User: A phenylalanine sits on a helix amid leucines and a glutamate in my target, a phosphopantetheine-binding protein from Streptomyces, possibly just one domain of it. How does my antibody Fv meet that surface?

Target: MSPEAQQDAEHPGGADRPPYVAPRTPAEQQVADVWSALLNVERVGAHDDFFGLSGTSLLLLRLSARLEAASGSPVDLAKLFEATTVEAQALLIGRQQPEPDGPKLVRRSRPGAESQ

Starting Fv: VH: DVQLQESGPSLVKPSQTLSLTCSVTGDSVKSGRWSWIRKFPGNRLEYMGYVGPYGFKIYNPSLKSRISITRDTSKNQYYLDLNSVTTEDTATYYCANILRGYWGQGTLVTVSA VL: DIVLTQSPATLSVTPGNSVSLSCRASQSVFIFLHWYQQKSHESPRLLIKYNSNLHSGIPSRFSGSGSGTDFTLSINSVETEDFGMYFCQQVFSPSMTFGGGTKLEIK

Here is the predicted structure of the unmutated complex.
Amino acid sequence: MSPEAQQDAEHPGGADRPPYVAPRTPAEQQVADVWSALLNVERVGAHDDFFGLSGTSLLLLRLSARLEAASGSPVDLAKLFEATTVEAQALLIGRQQPEPDGPKLVRRSRPGAESQ
Amino acid sequence: DVQLQESGPSLVKPSQTLSLTCSVTGDSVKSGRWSWIRKFPGNRLEYMGYVGPYGFKIYNPSLKSRISITRDTSKNQYYLDLNSVTTEDTATYYCANILRGYWGQGTLVTVSA
Amino acid sequence: DIVLTQSPATLSVTPGNSVSLSCRASQSVFIFLHWYQQKSHESPRLLIKYNSNLHSGIPSRFSGSGSGTDFTLSINSVETEDFGMYFCQQVFSPSMTFGGGTKLEIK
Repeated sequence: MSPEAQQDAEHPGGADRPPYVAPRTPAEQQVADVWSALLNVERVGAHDDFFGLSGTSLLLLRLSARLEAASGSPVDLAKLFEATTVEAQALLIGRQQPEPDGPKLVRRSRPGAESQ
Repeated sequence: DVQLQESGPSLVKPSQTLSLTCSVTGDSVKSGRWSWIRKFPGNRLEYMGYVGPYGFKIYNPSLKSRISITRDTSKNQYYLDLNSVTTEDTATYYCANILRGYWGQGTLVTVSA
Repeated sequence: DIVLTQSPATLSVTPGNSVSLSCRASQSVFIFLHWYQQKSHESPRLLIKYNSNLHSGIPSRFSGSGSGTDFTLSINSVETEDFGMYFCQQVFSPSMTFGGGTKLEIK
């Protein structure tokens, strides 16, 4: 018996599950929503571990595909496998977005044309 | 650079608990997966388990009743406890972060009366 | 439990020649297979992760291929520092089973 386990069967991680922290960014919420659907867990926190919620390597393949569809960017499976928490996967997705900062060489027009 | 160093007894009697420490420098045990692996005489490797971010653990099912892997993030260390050892637990024990390619040098633990 | 069978058990090769080492899984592990080298009195060295991803600092003469149940580690133009044991490991299931190894030795 696990007398300190306050959670019922809805929490597959049991006593090892970290305290709940609600998703704190849009990327964390996006990842948490995908996990909730894949793992059939109603409340996924930012510090939850995919394998701690009964995720498997096979489900991680499906997770990769769903995160790619949701974020619009390819997701590196090797990095996803290493990033086991919602927080870590959210950082991975955020980093993969293109930075449209640009190519501006327009400023060129003239070298050193920062001040005009 | 990252370094892992195992420490603990080299000789343990049957039925006792084998306790090892892995000291990590150059990286934090708070992130990533920190594992124990052992190599038996005859060159057979066995993955024992890991402790991961926020303290979650996965153990090899063959060891699940006897193994505990824990960590102390303030000391940047993680630990192996293997209960009720027998002579078949004689092996070289490695701490590792296998996905990042970090391994300790290994420590031979002999279980004998 | 997933069993990995490595063949051959020993492979003799003249430096400069190329070799292929086999790892066969008792069930599909998809791409979740790693390769390691271990020389005498050293710790294992990660070579390839997830079937084909070369680990940082590993020479490009090493490559991995296959999927599912049949995996191959290839070493193009073997060098003298390549001799030693080679292990595959599945990371698909929690047992994360290693193969029995292939010894690569000088012919």

Expert: Every structure and effect here is a computational prediction, judged at the binding interface rather than measured. Numbering runs sequentially along each chain; H: and L: mark the antibody's heavy and light chains, and unprefixed residues are the target's.

That phenylalanine is Phe81, initially surrounded by H:Arg33, H:Leu99, L:Phe32, L:Tyr50 and L:Val91. The light chain also covers Ser57, Leu58, Leu61 and Leu77, and L:Lys49 forms a salt bridge with Glu82. CDR-H2 lies against His47, Asp49, Phe51, Gly52 and Thr85. Each variant is compared with the parent sequence, meaning the best design so far.

User: What does L:Phe30→Tyr do in CDR-L1?

Expert: It is expected to make little difference. Phenylalanine rests on Leu58 and Leu61, while tyrosine keeps only Leu61. The pose shifts and L:Ile31 picks up Ala78, which may offset the loss. The parent sequence stays.

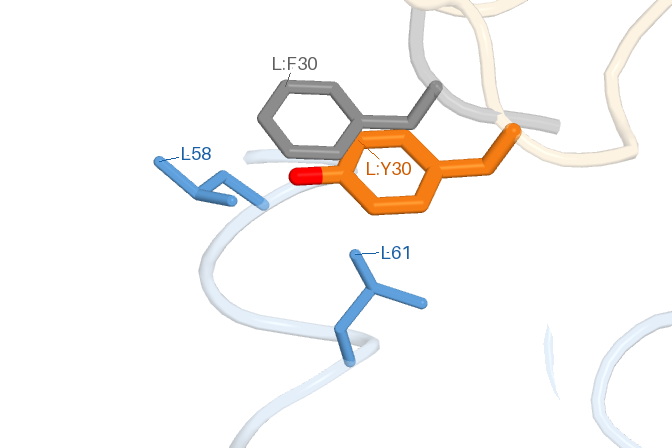
L:Phe30→Tyr near Leu58 and Leu61, with the old side chain gray, the new one orange and target residues blue. Only one of the repeated predictions is pictured each time, with dashes for its possible hydrogen bonds; the discussion ignores those that don't recur across predictions.

User: And L:Phe32→Met, in the same loop?

Expert: The prediction is about level, so it is not adopted. Methionine keeps the ring's contacts with Ser57 and Phe81 and trades Leu77 for Leu61. As the antibody resettles, H:Pro53 moves from Thr85 to Asp49, Phe51 and Gly52, H:Arg33 leaves Phe81, and H:Tyr54 loses its hydrogen bond to His47. A flexible nonpolar chain seems an adequate substitute here.

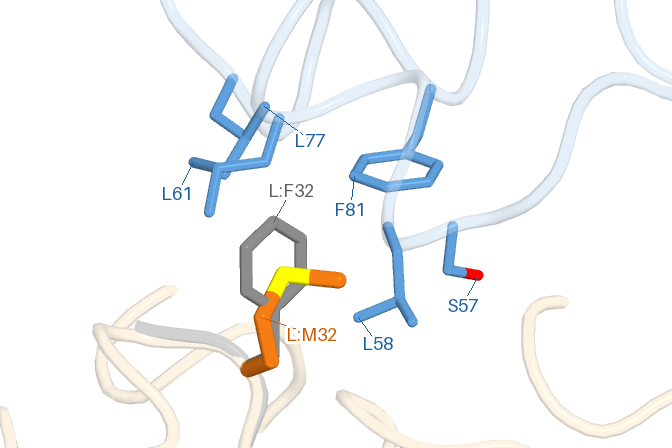
L:Phe32→Met with Ser57, Leu58, Leu61, Leu77 and Phe81, the old binder overlaid on the new pose.

User: How about H:Phe56→Val in CDR-H2?

Expert: This is expected to help, and the variant becomes the parent sequence. Phenylalanine spans Asp49, Phe51 and Gly52, whereas valine touches only Gly52. In the shifted pose, H:Pro53 leaves Thr85 for Asp49 and Gly52, and H:Tyr54 gives up His47 and reaches Asp16. Perhaps a compact nonpolar side chain lets the whole loop sit more comfortably.

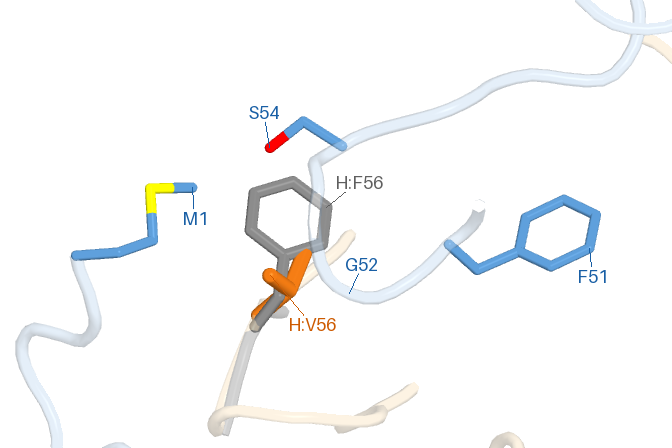
H:Phe56→Val with Met1, Phe51, Gly52 and Ser54, the old binder overlaid on the new pose.

User: What happens with L:Phe30→Met?

Expert: Expect it to hurt; phenylalanine stays. Both side chains touch Leu61, though the pose moves. Since tyrosine is tolerated, a flat, rigid ring may cover that leucine better than a flexible chain does.

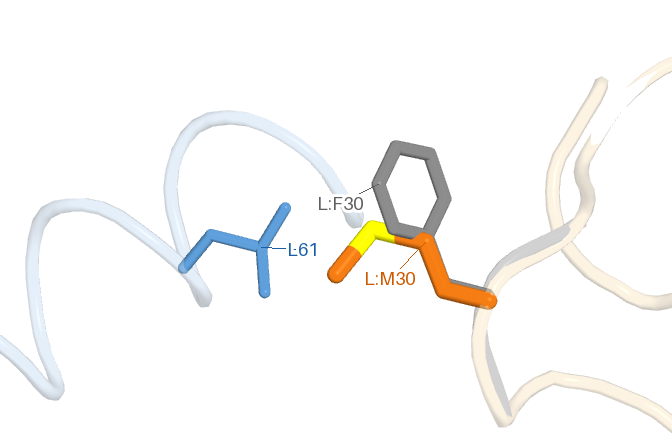
L:Phe30→Met beside Leu61, the old binder overlaid on the new pose.

User: Does L:Ser52→Thr in CDR-L2 change anything?

Expert: No real effect is predicted, and the parent sequence stands. The pose shifts, but neither residue makes steady contact with the target, so the extra methyl group presumably has nothing to rest against.

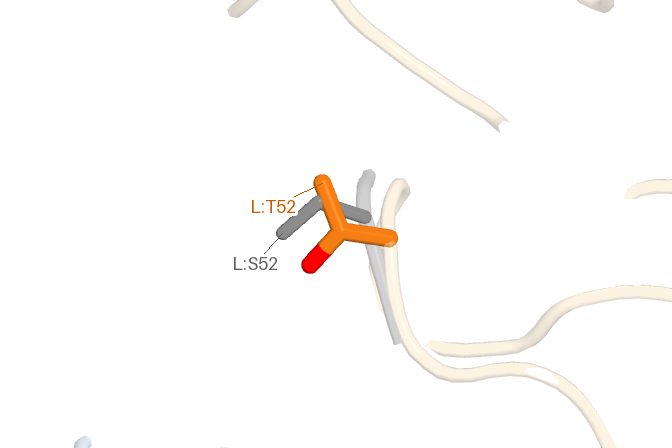
L:Ser52→Thr, with no target residue close enough to draw.

User: What about H:Arg33→Ile in CDR-H1?

Expert: That mutation is expected to hurt and is left out. Arginine lies against both Phe51 and Phe81, but isoleucine reaches only Phe51. A backbone hydrogen bond from L:Phe92 to Ser57 appears in the altered pose without making up the difference. Arginine's length and flat, charged tip probably suit a place between two aromatic rings.

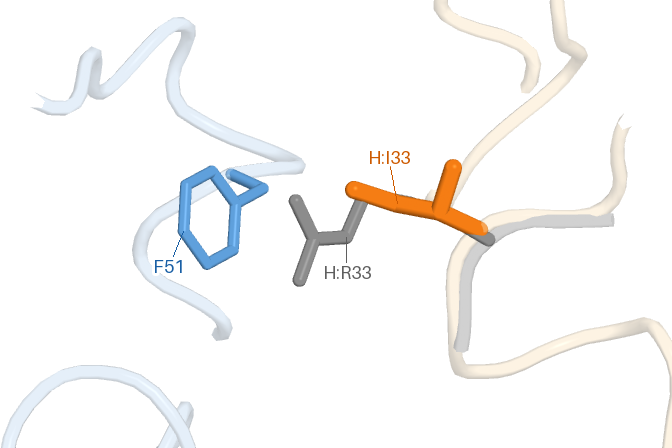
H:Arg33→Ile beside Phe51, the old binder overlaid on the new pose.

User: How does L:Phe92→Pro fare in CDR-L3?

Expert: It is expected to hurt, so the parent sequence is unchanged. Phenylalanine covers Ser57 and Leu58; proline keeps only Leu58, and the pose moves. Proline also restricts the backbone and lacks an amide hydrogen, which could matter in a loop so close to Ser57.

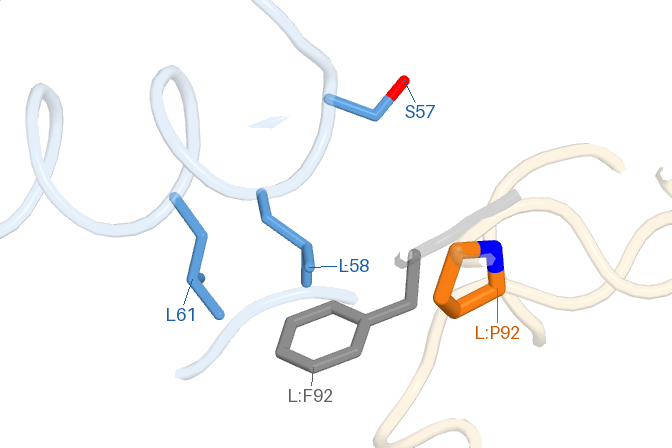
L:Phe92→Pro with Ser57, Leu58 and Leu61.

User: And L:Phe92→Ile?

Expert: This one should be roughly neutral, and it is not carried forward. Isoleucine also shifts the pose, keeps Leu58 and loses Ser57. That lost contact alone therefore cannot explain proline's cost, which more likely comes from its backbone constraint or smaller nonpolar surface.

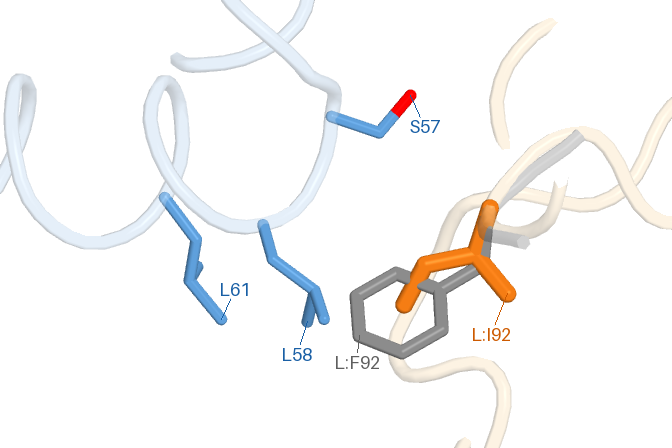
L:Phe92→Ile with Ser57, Leu58 and Leu61.

User: What does L:Ile31→Leu do in CDR-L1?

Expert: Neither gain nor loss is expected, so isoleucine stays. It sits against Leu77, which leucine only grazes in a shifted pose. The exact fit of this contact seems to matter little.

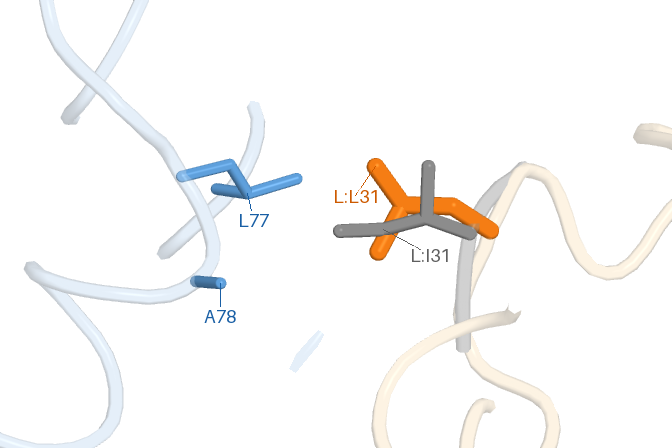
L:Ile31→Leu near Leu77 and Ala78.

User: What about L:Val91→Ile in CDR-L3?

Expert: The mutation is expected to help and joins H:Phe56→Val in the parent sequence. Valine at this stage offers only a backbone hydrogen bond to Ser57. Isoleucine keeps that bond and also reaches Phe81, plausibly filling a gap beside the ring with its extra carbon. The pose adjusts too: L:Tyr50 gains a hydrogen bond to Glu82, while H:Val56 eases off Gly52.

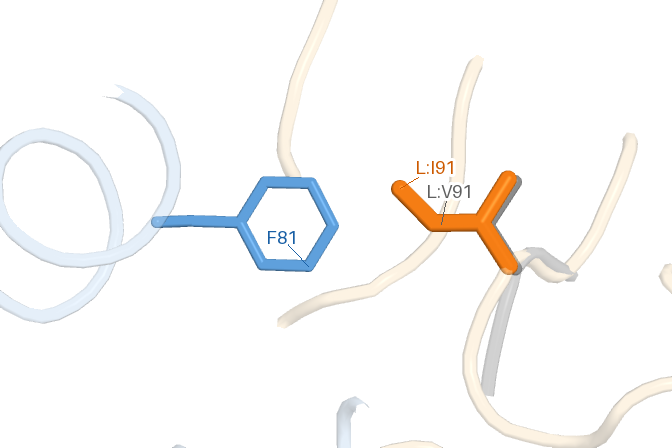
L:Val91→Ile beside Phe81.

User: With that isoleucine next door, how does L:Phe92→Pro do?

Expert: Again it is expected to hurt, and phenylalanine is retained. Proline holds Leu58 but loses Ser57, and the backbone hydrogen bond from L:Ile91 to Ser57 disappears. L:Phe30 gains Leu58, but L:Ile31 slips off Ala78 and L:Tyr50 no longer packs against Glu82. The broken bond fits the idea that proline disturbs the loop's backbone.

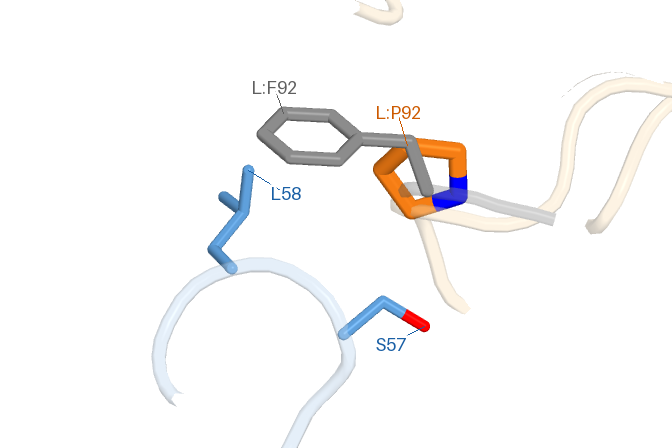
L:Phe92→Pro with Ser57 and Leu58.

User: What is the effect of L:Tyr50→Val in CDR-L2?

Expert: It is expected to hurt, so tyrosine remains. Tyrosine lies along Ala78, Phe81 and Glu82 and hydrogen-bonds to the glutamate. Valine keeps the first two but loses Glu82 entirely, and L:Phe92 comes off Ser57 as the pose changes. This spot appears to suit a ring with a polar tip, able to serve both nonpolar and acidic neighbors.

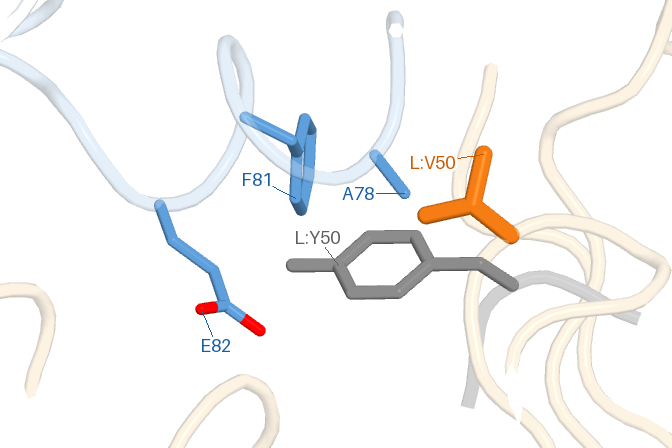
L:Tyr50→Val with Ala78, Phe81 and Glu82.

User: And L:Phe32→Tyr in CDR-L1?

Expert: The added hydroxyl is expected to hurt, and the variant is dropped. Phenylalanine touches Ser57, Leu77 and Phe81, while tyrosine keeps only Phe81. Given that methionine is tolerated, the likely problem is fitting a polar tip into a snug, largely nonpolar pocket.

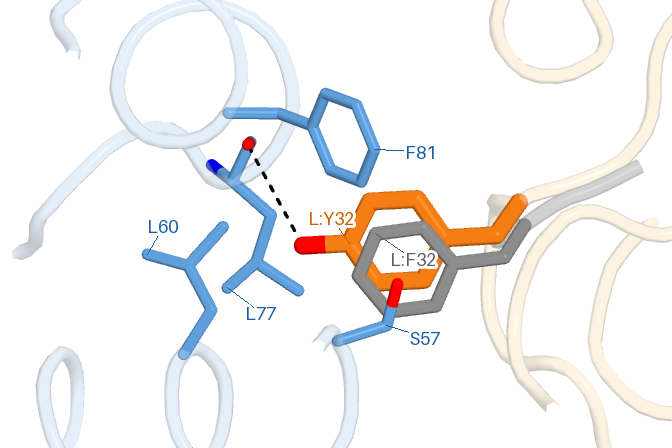
L:Phe32→Tyr with Ser57, Leu60, Leu77 and Phe81.

User: How about H:Pro53→Tyr in CDR-H2?

Expert: The prediction comes out about even, and proline stays. Proline rests on Asp49 and Gly52; tyrosine goes to Thr85 instead. H:Tyr54 follows, exchanging Asp16, Arg17 and a hydrogen bond to the Asp49 backbone for His47 and Thr85, while H:Arg33 gains a hydrogen bond to the Phe81 backbone. The loop seems to have two comparable resting places.

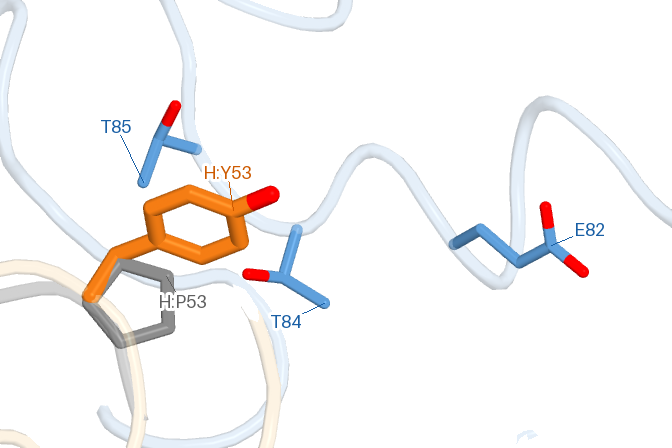
H:Pro53→Tyr with Glu82, Thr84 and Thr85, the old binder overlaid on the new pose.

User: What does L:Phe30→Leu do?

Expert: Leucine is expected to hurt and is not kept. Like phenylalanine, it touches Leu61, but the pose shifts and H:Pro53 loses Gly52. With methionine also unfavorable and tyrosine neutral, the pattern suggests a preference for an aromatic ring over nonpolar character alone.

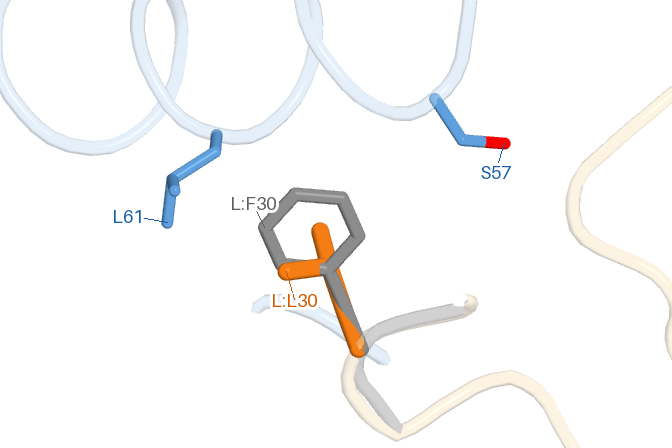
L:Phe30→Leu with Ser57 and Leu61, the old binder overlaid on the new pose.

User: And H:Val56→Gln in CDR-H2?

Expert: This is expected to hurt, leaving valine in place. Valine only brushes Phe51, Gly52 and Ser54. Glutamine adds a hydrogen bond to the Phe51 backbone, but H:Pro53 loses Gly52. Both glutamine and phenylalanine fare worse than valine, so a small side chain may matter more here than direct contacts.

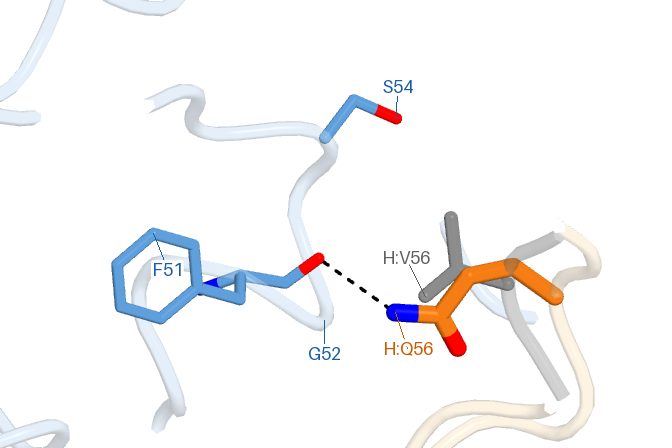
H:Val56→Gln with Phe51, Gly52 and Ser54.

User: What about H:Leu99→Asn in CDR-H3?

Expert: It is expected to help, and the parent sequence takes it on. Leucine and asparagine both lie against Phe81, so the contacts do not explain the gain. A polar amide might be more at home near the charged Glu82, but no new hydrogen bond is predicted.

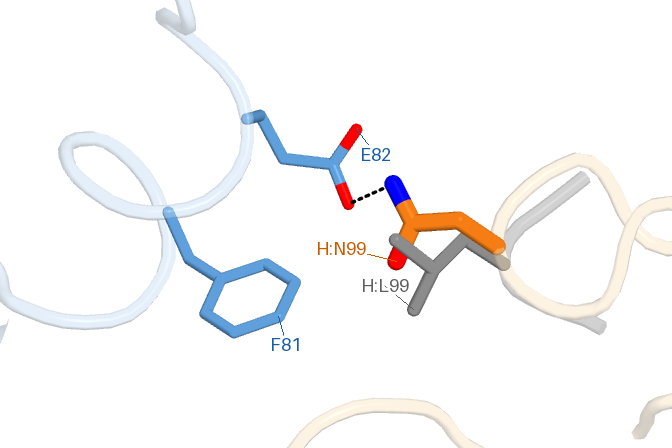
H:Leu99→Asn near Phe81 and Glu82.

User: Which design is best overall, and what does this target want from a binder?

Expert: The best carries H:Phe56→Val + L:Val91→Ile + H:Leu99→Asn. It is predicted to be far better than the start, with a confidently modelled interface.

Final Fv: VH: DVQLQESGPSLVKPSQTLSLTCSVTGDSVKSGRWSWIRKFPGNRLEYMGYVGPYGVKIYNPSLKSRISITRDTSKNQYYLDLNSVTTEDTATYYCANINRGYWGQGTLVTVSA VL: DIVLTQSPATLSVTPGNSVSLSCRASQSVFIFLHWYQQKSHESPRLLIKYNSNLHSGIPSRFSGSGSGTDFTLSINSVETEDFGMYFCQQIFSPSMTFGGGTKLEIK

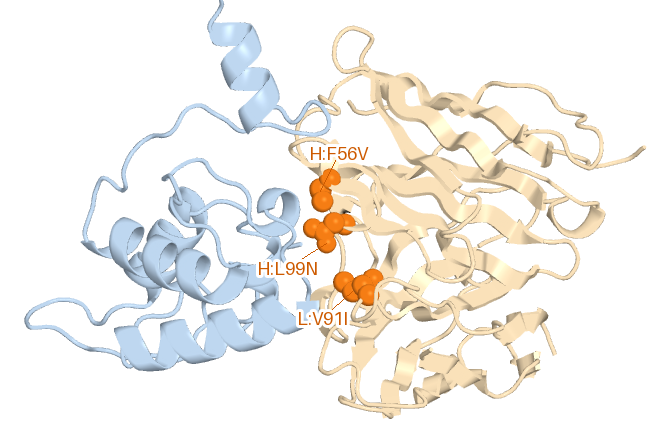
The whole final complex, with the target pale blue, the binder pale orange and side chains that differ from the start as orange spheres.

The predictions favor enclosing Phe81 with a long arginine at H:33, asparagine at H:99, a nonpolar side chain at L:32, tyrosine at L:50 and isoleucine at L:91. Beside it, Glu82 takes a hydrogen bond from L:Tyr50 and a salt bridge from L:Lys49.

On the helix bearing Ser57, Leu58 and Leu61, they favor an aromatic ring at L:30, phenylalanine or isoleucine at L:92, and an intact backbone hydrogen bond from L:91 to Ser57.

In CDR-H2, they favor a compact valine at H:56. In the final model H:Tyr54 spreads over Asp16, Arg17, Pro18, Asp49, Gly52 and Leu53, and H:Arg71 forms a salt bridge with Asp16, although no variant tests either position directly.

The changes predicted to be worth avoiding are proline at L:92, tyrosine at L:32, methionine or leucine at L:30, short branched replacements for H:Arg33 or L:Tyr50, and phenylalanine or glutamine at H:56.